Biochemist: The target is a COMM domain-containing protein from Spirurina.

Target sequence: MKFHFVGGLDCPDWILAEMTSLSKLPVLKFKNWCSSCIECLISGRTEWNDEQLRILNADKTFDDESLKGMLAALTFILEKATKSACSARDLELEMQQLGLPAEHCKQLTKIYAMNLEELKSVLLSNFPRASSLAISSVDAKEEGTGKVYIMNMRTNNHEDVSVMLSDAKLNYLVHELSQAMDVIEPFIRNITSERH

Starting minibinder: PSPPQLELIEAAIEYMRLLLDPGATAREADRAGIEMARHLRRARGLDPDISDEALMDELLDDGFPEALKEVDPELYEAFMRVLNGN

Here is the predicted structure of the unmutated complex.
């Protein structure tokens, strides 16, 4: 069966499995989990910290693996629905078809609709998030009035991004990055070597 | 506490107990939540005999904690501790 919330594809089997567990949550708790997932998506966080997990699982009903799986499924549904331009009405109908109780569907779609514009702004951006970028190479070449550097980057989902930098802008970037974590030190060393 | 406020306290304690009980079903907890909302209406001097759907809507409304705080600030603090995992 094809669903709008996943771009006209079948619902993944692991989502179906987690829906059974999500359906067992009291509706107030389910509402709070949905709101927390929205907050995570909007802020760009990719992992749950221990304090958030403690709050969401205060009754300690779920072990860490189950808790994270259920939260990952909620996050997936909200993210994919946003990226697929799924309407709140279609999302409500499709969650009902997947067996989510009526009041759970109502709360999920209410929270989705209330936050949809901000979700679109964050999730439909063409620029990768900083934590998802890896620098693959820096190339130098002569262009008209001077030397230009092309910095090639790859995201965690294997998309390529290229940025063209002037010598002045590259120097500024190297200076600013040198003030930060050593994680970029090999890149800085390569850029410095390329320039002479 | 007034008799309606005592009924609210008892209903709220039952709801919070079920929310913290790993063995409780969602149906049991949600039923208790509806009864807490009903007794809050009664304690506020409002008609408690509205539909379960309307009571659930009130329970889940962002204004519910404020309405609870107005009636019983101590019960409000306990309820918020349960919701915030404290």

Structural biologist: Every structure and binding verdict here comes from prediction rather than measurement.

Biochemist: Will the target be bound less tightly after the binder edits Leu20Met + Ala29Val?

Structural biologist: No, more tightly in the prediction, so this design becomes the parent. Leu20 only grazes target Asp59, whereas Met20 rests against target Ala58. In helix 2, Val29 meets target Pro26 as alanine does, with more nonpolar surface to offer. Either edit could be responsible.

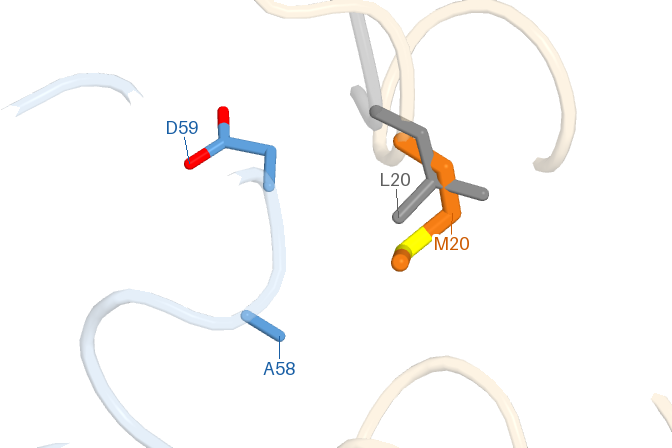
Leu20Met, with the old side chain gray, the new one orange, and target Ala58 and Asp59 blue. In every panel, a dashed line is a polar contact in that particular model; the text follows the consensus of the predictions, so the two can differ.

Biochemist: Would Arg27Gln make a stronger or weaker binder?

Structural biologist: Neither; predicted binding is comparable, and the parent stays. Both side chains lack a lasting target contact at this helix 2 position.

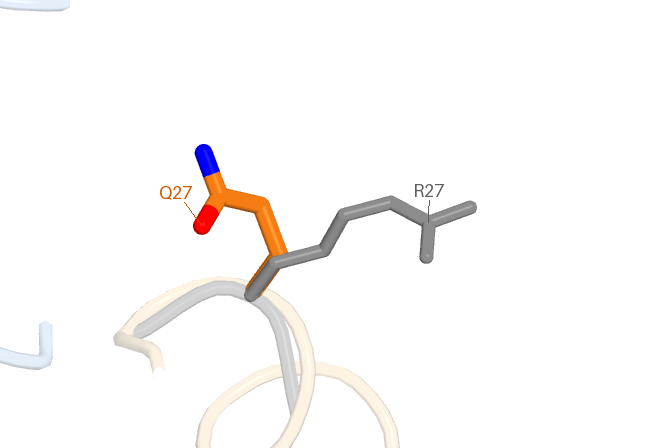
Arg27Gln, with no target residue close enough to draw.

Biochemist: Does Arg31Gln help or hurt?

Structural biologist: Neither, as modelled. Here too, neither arginine nor glutamine steadily engages the target, so the charge seems dispensable. The edit is not kept.

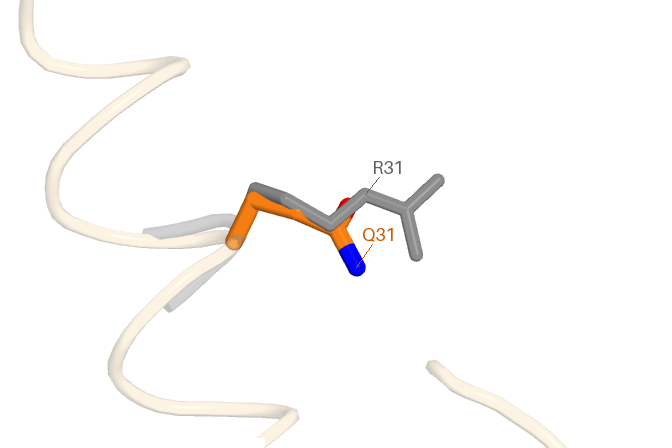
Arg31Gln, with no target residue within drawing range.

Biochemist: Will Leu60His loosen binding?

Structural biologist: Yes, predicted binding is far weaker. From helix 3, Leu60 nestles among target Val27, Leu28, Lys31 and Gln107. A polar ring probably suits that largely greasy patch poorly, though this design cannot be placed reliably on the target.

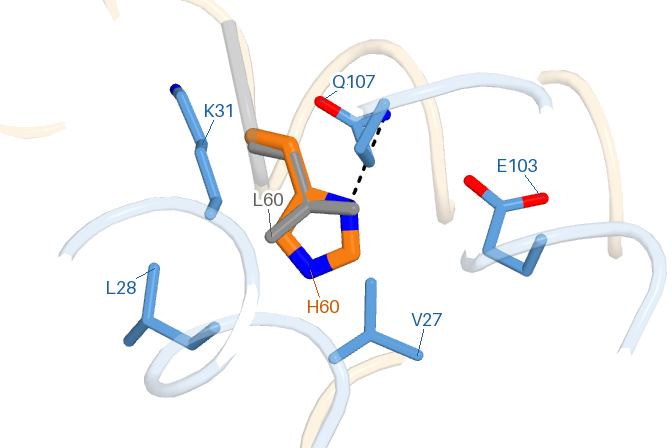
Leu60His with target Val27, Leu28, Lys31 and Gln107.

Biochemist: With Ala26Val + Asn86Thr, would you call the binder stronger or weaker?

Structural biologist: Much weaker, by prediction. Ala26 in helix 2 touches target Pro26, and valine also reaches target Lys24 and Leu25. However, binder Asp30 loses its packing against Pro26, and binder Leu19 its backbone hydrogen bond to target Lys29. Position 86 skims target Arg54 either way, so I suspect crowding at 26, though this pair cannot establish it.

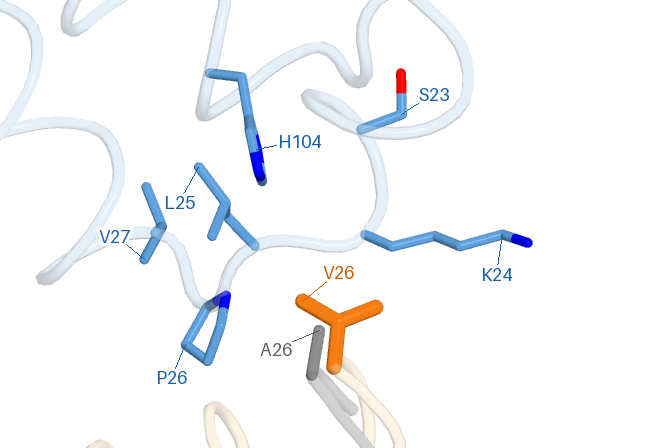
Ala26Val with target Lys24, Leu25 and Pro26.

Biochemist: Does Met20Tyr help or hurt?

Structural biologist: It hurts predicted binding, so methionine stays. Both side chains lie against target Ala58 from helix 1, and the contacts don't explain the difference.

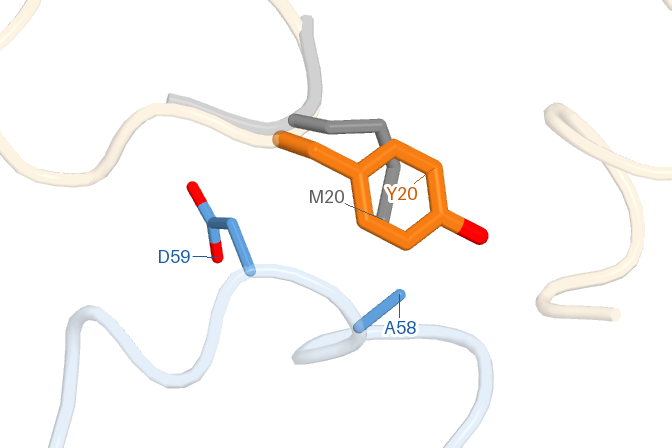
Met20Tyr with target Ala58 and Asp59.

Biochemist: Will the target be held less tightly after Val29Ala + Asn84Gly?

Structural biologist: Yes, less tightly, as computed. Ala29 still meets target Pro26, but binder Met20 comes off target Ala58. Asn84 brushes target Arg54 and Ile55, and glycine only the latter. Reduced bulk at 29 or a floppier helix 5 could each contribute.

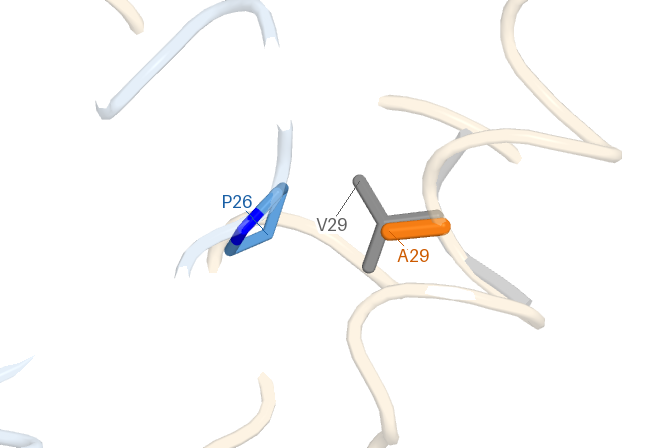
Val29Ala with target Pro26.

Biochemist: Would Asp21Glu + Leu83Val + Asn86Gln give a stronger or weaker binder?

Structural biologist: Stronger in the prediction, and all three edits enter the parent. Val83 keeps leucine's contact with target Leu28 and adds a backbone hydrogen bond to target Asn32. Binder Leu60 regains one to target Lys31, while binder Gly85 loses one to target Arg54. Position 21 still only grazes target Asp59, and position 86 gives up its faint touch on Arg54. The edit at 83 is a plausible cause, but it isn't isolated.

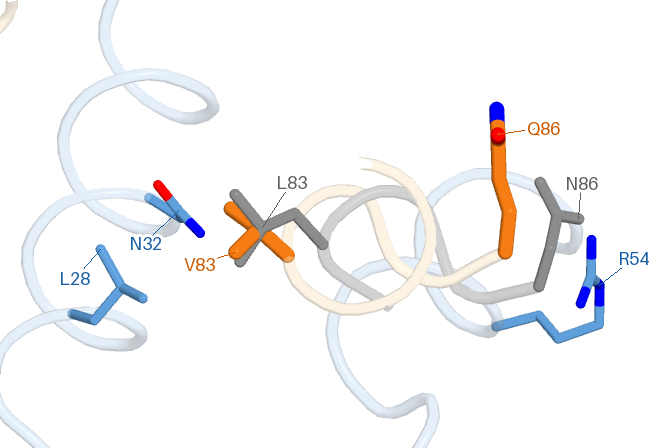
Leu83Val + Asn86Gln with target Leu28, Asn32 and Arg54.

Biochemist: Does Leu19Asp + Leu60Met help or hurt?

Structural biologist: It hurts badly in the model. Met60 preserves leucine's contacts. Leu19, however, has packing and a backbone hydrogen bond with target Lys29, whereas Asp19 scarcely reaches target Lys29 or Asp59. Binder Tyr15 also leaves target Leu28. That points toward the charge replacing a hydrophobic side chain in helix 1, without clearing methionine.

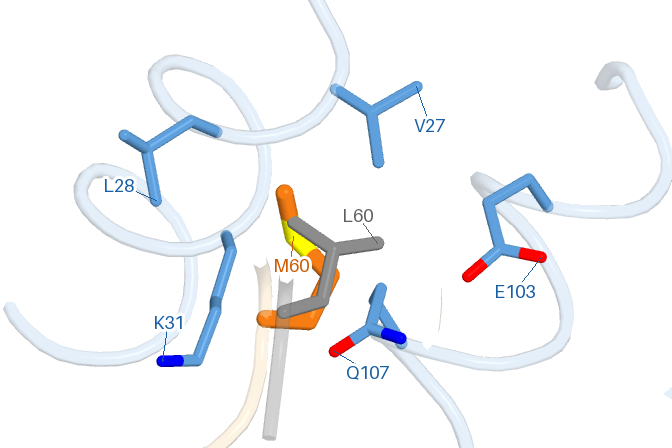
Leu60Met with target Val27, Leu28, Lys31 and Gln107.

Biochemist: Will binding be less tight after Val83Ala?

Structural biologist: No, it is predicted to be tighter, making this design the parent. Alanine gives up valine's packing against target Leu28 but retains the backbone hydrogen bond to target Asn32. Perhaps a smaller side chain lets helix 5 settle more comfortably; no new contact accounts for the gain.

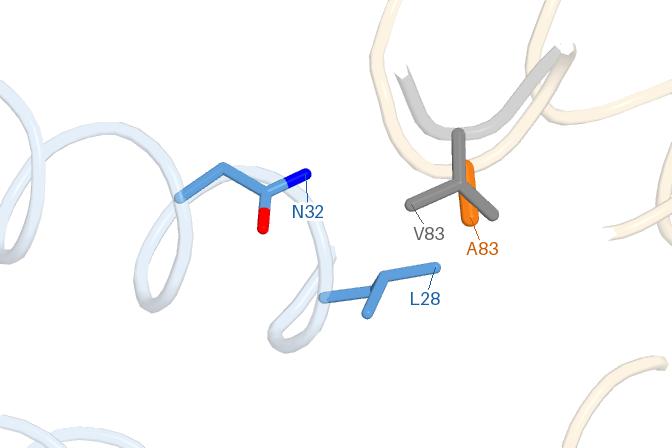
Val83Ala with target Leu28 and Asn32.

Biochemist: Is the binder stronger or weaker with Tyr15Asp + Asp30Pro + Asn84Met?

Structural biologist: Far weaker, as predicted, with no dependable bound arrangement. In the parent, Tyr15 leans on target Leu28, while Asp30 contacts target Pro26 and Val27 and hydrogen-bonds to the latter's backbone. Asn84 merely brushes target Ile55. Aspartate removes the aromatic ring, and proline cannot supply that hydrogen bond and may distort helix 2, but the effects can't be separated.

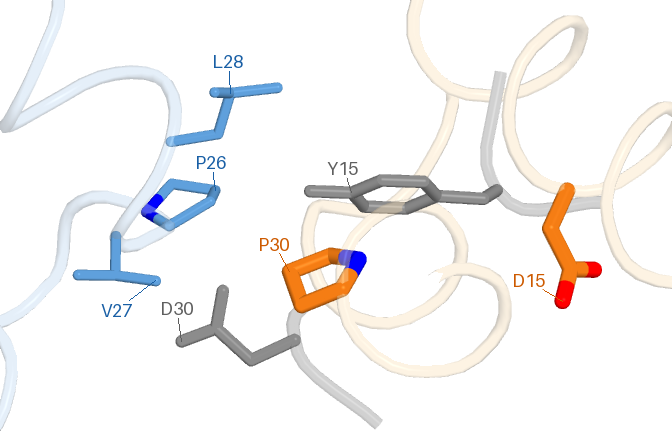
Tyr15Asp + Asp30Pro laid onto the parent's pose, with target Pro26, Val27 and Leu28.

Biochemist: Does Ala26Thr + Asp62Gly help or hurt?

Structural biologist: It hurts computed binding greatly. Thr26 trades alanine's contact with target Pro26 for a hydrogen bond to the backbone of target Lys24, and binder Asp30 again slips off Pro26. Gly62 loses aspartate's marginal contact with target Lys31 and may loosen its loop. Either edit could matter.

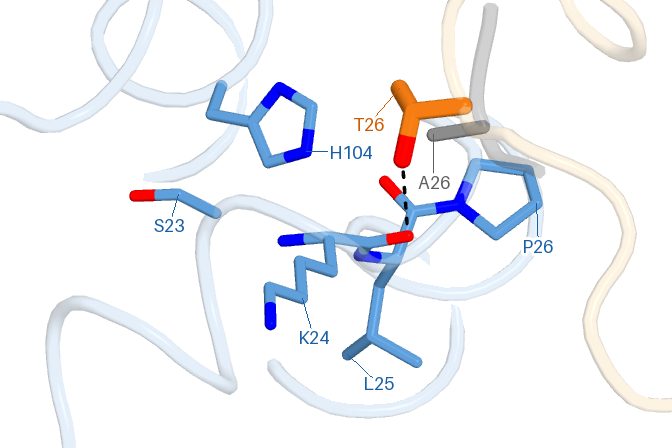
Ala26Thr with target Lys24, Leu25 and Pro26.

Biochemist: Will Ala26Val alone make binding less tight?

Structural biologist: Yes, much less tight in the prediction. Valine adds target Lys24 and Leu25 to alanine's Pro26 contact, but binder Asp30 no longer rests on Pro26, nor binder Leu19 on target Leu28. This edit alone is enough, apparently because extra bulk displaces its neighbours.

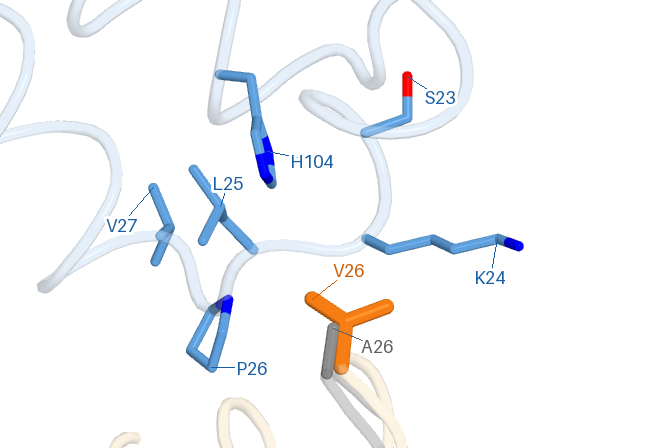
Ala26Val with target Lys24, Leu25, Pro26 and Val27.

Biochemist: Would you expect a stronger or weaker binder from Pro3Arg + Gln5Arg + Val29Ala?

Structural biologist: Weaker, as modelled. Positions 3 and 5 have no persistent target contact before or after. Ala29 still touches target Pro26, while binder Leu19 shifts from target Leu28 to Pro26. Both designs restoring Ala29 fall back, which suggests valine is preferable, although each carries other edits.

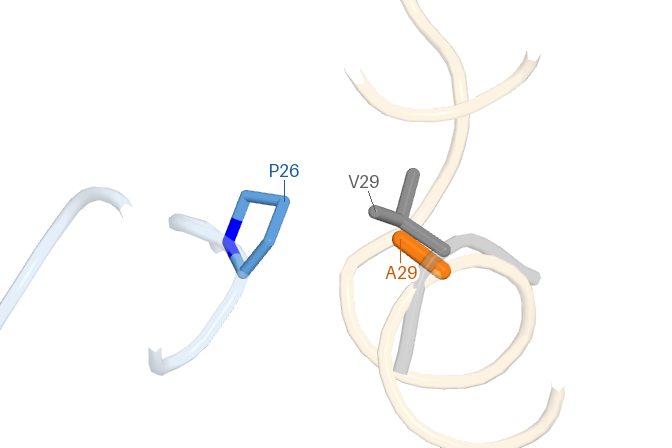
Val29Ala beside target Pro26.

Biochemist: Does Pro22Tyr + Ala26Met help or hurt?

Structural biologist: It hurts, with a large predicted loss. Tyr22 settles against target Thr61, which proline only skims. Met26 extends beyond target Pro26 to Lys24, Leu25 and His104, yet binder Asp30 loses Pro26 again. This fits crowding at 26, though the loop edit may contribute.

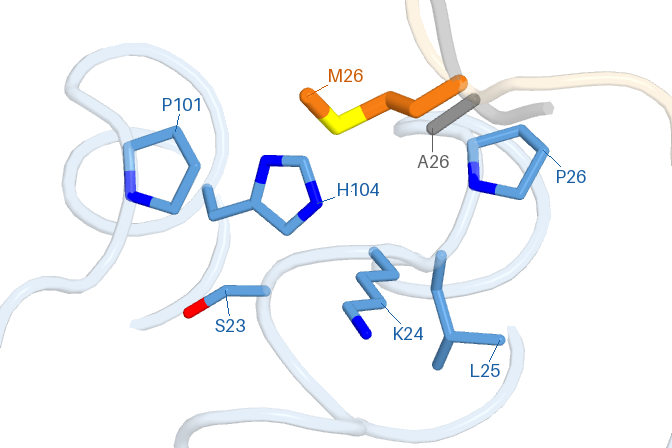
Ala26Met with target Lys24, Leu25, Pro26 and His104.

Biochemist: Will the target be bound less tightly after Leu19Val + Glu21Asp + Ala26Thr?

Structural biologist: Yes, far less tightly by prediction, and the placement is too uncertain to read new contacts. Shorter Val19 might miss target Leu28 and Lys29, which leucine reaches, and threonine might crowd alanine's spot on target Pro26. Glu21 has only a glancing contact with target Asp59 to lose.

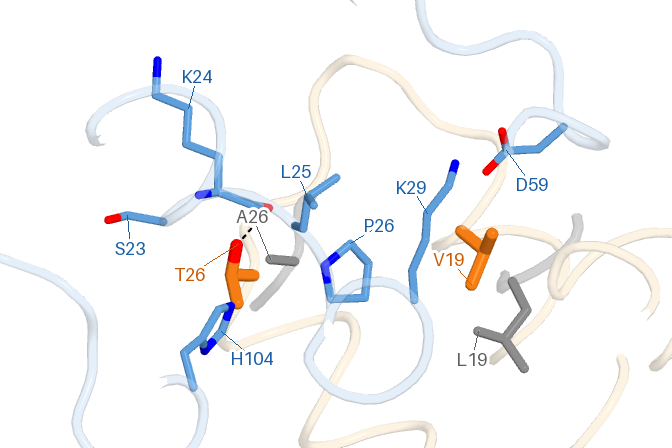
Leu19Val + Ala26Thr with target Lys24, Pro26, Lys29 and Asp59.

Biochemist: Which design is best overall?

Structural biologist: The one carrying Leu20Met + Asp21Glu + Ala29Val + Leu83Ala + Asn86Gln. Its predicted binding is far better than the starting design's, and its interface is confidently modelled.

Final sequence: PSPPQLELIEAAIEYMRLLMEPGATAREVDRAGIEMARHLRRARGLDPDISDEALMDELLDDGFPEALKEVDPELYEAFMRVANGQ

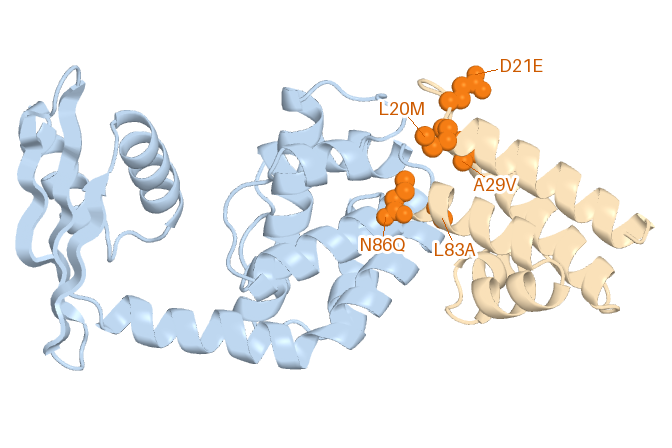
The final complex, with the target pale blue, the binder pale orange and side chains that differ from the start as orange spheres.

Biochemist: What does this target want from a binder?

Structural biologist: The predictions favor nonpolar cover over target Pro26, Val27 and Leu28, supplied by binder Tyr15, Leu19, Leu60 and probably valine at 29. They prefer methionine to tyrosine at 20, against target Ala58, and small alanines at 26, against target Pro26, and 83, beside target Asn32.

The best design also keeps Asp30 hydrogen-bonded to the backbone of target Val27. Its Met56 meets target Glu103 and its Asp57 forms a salt bridge with target Lys106, though no edit tests those two.

The predictions argue against histidine at 60 and extra bulk at 26, even when that bulk adds contacts. Less certainly, because the edits come in groups, they also disfavor aspartate at 15 or 19 and proline at 30.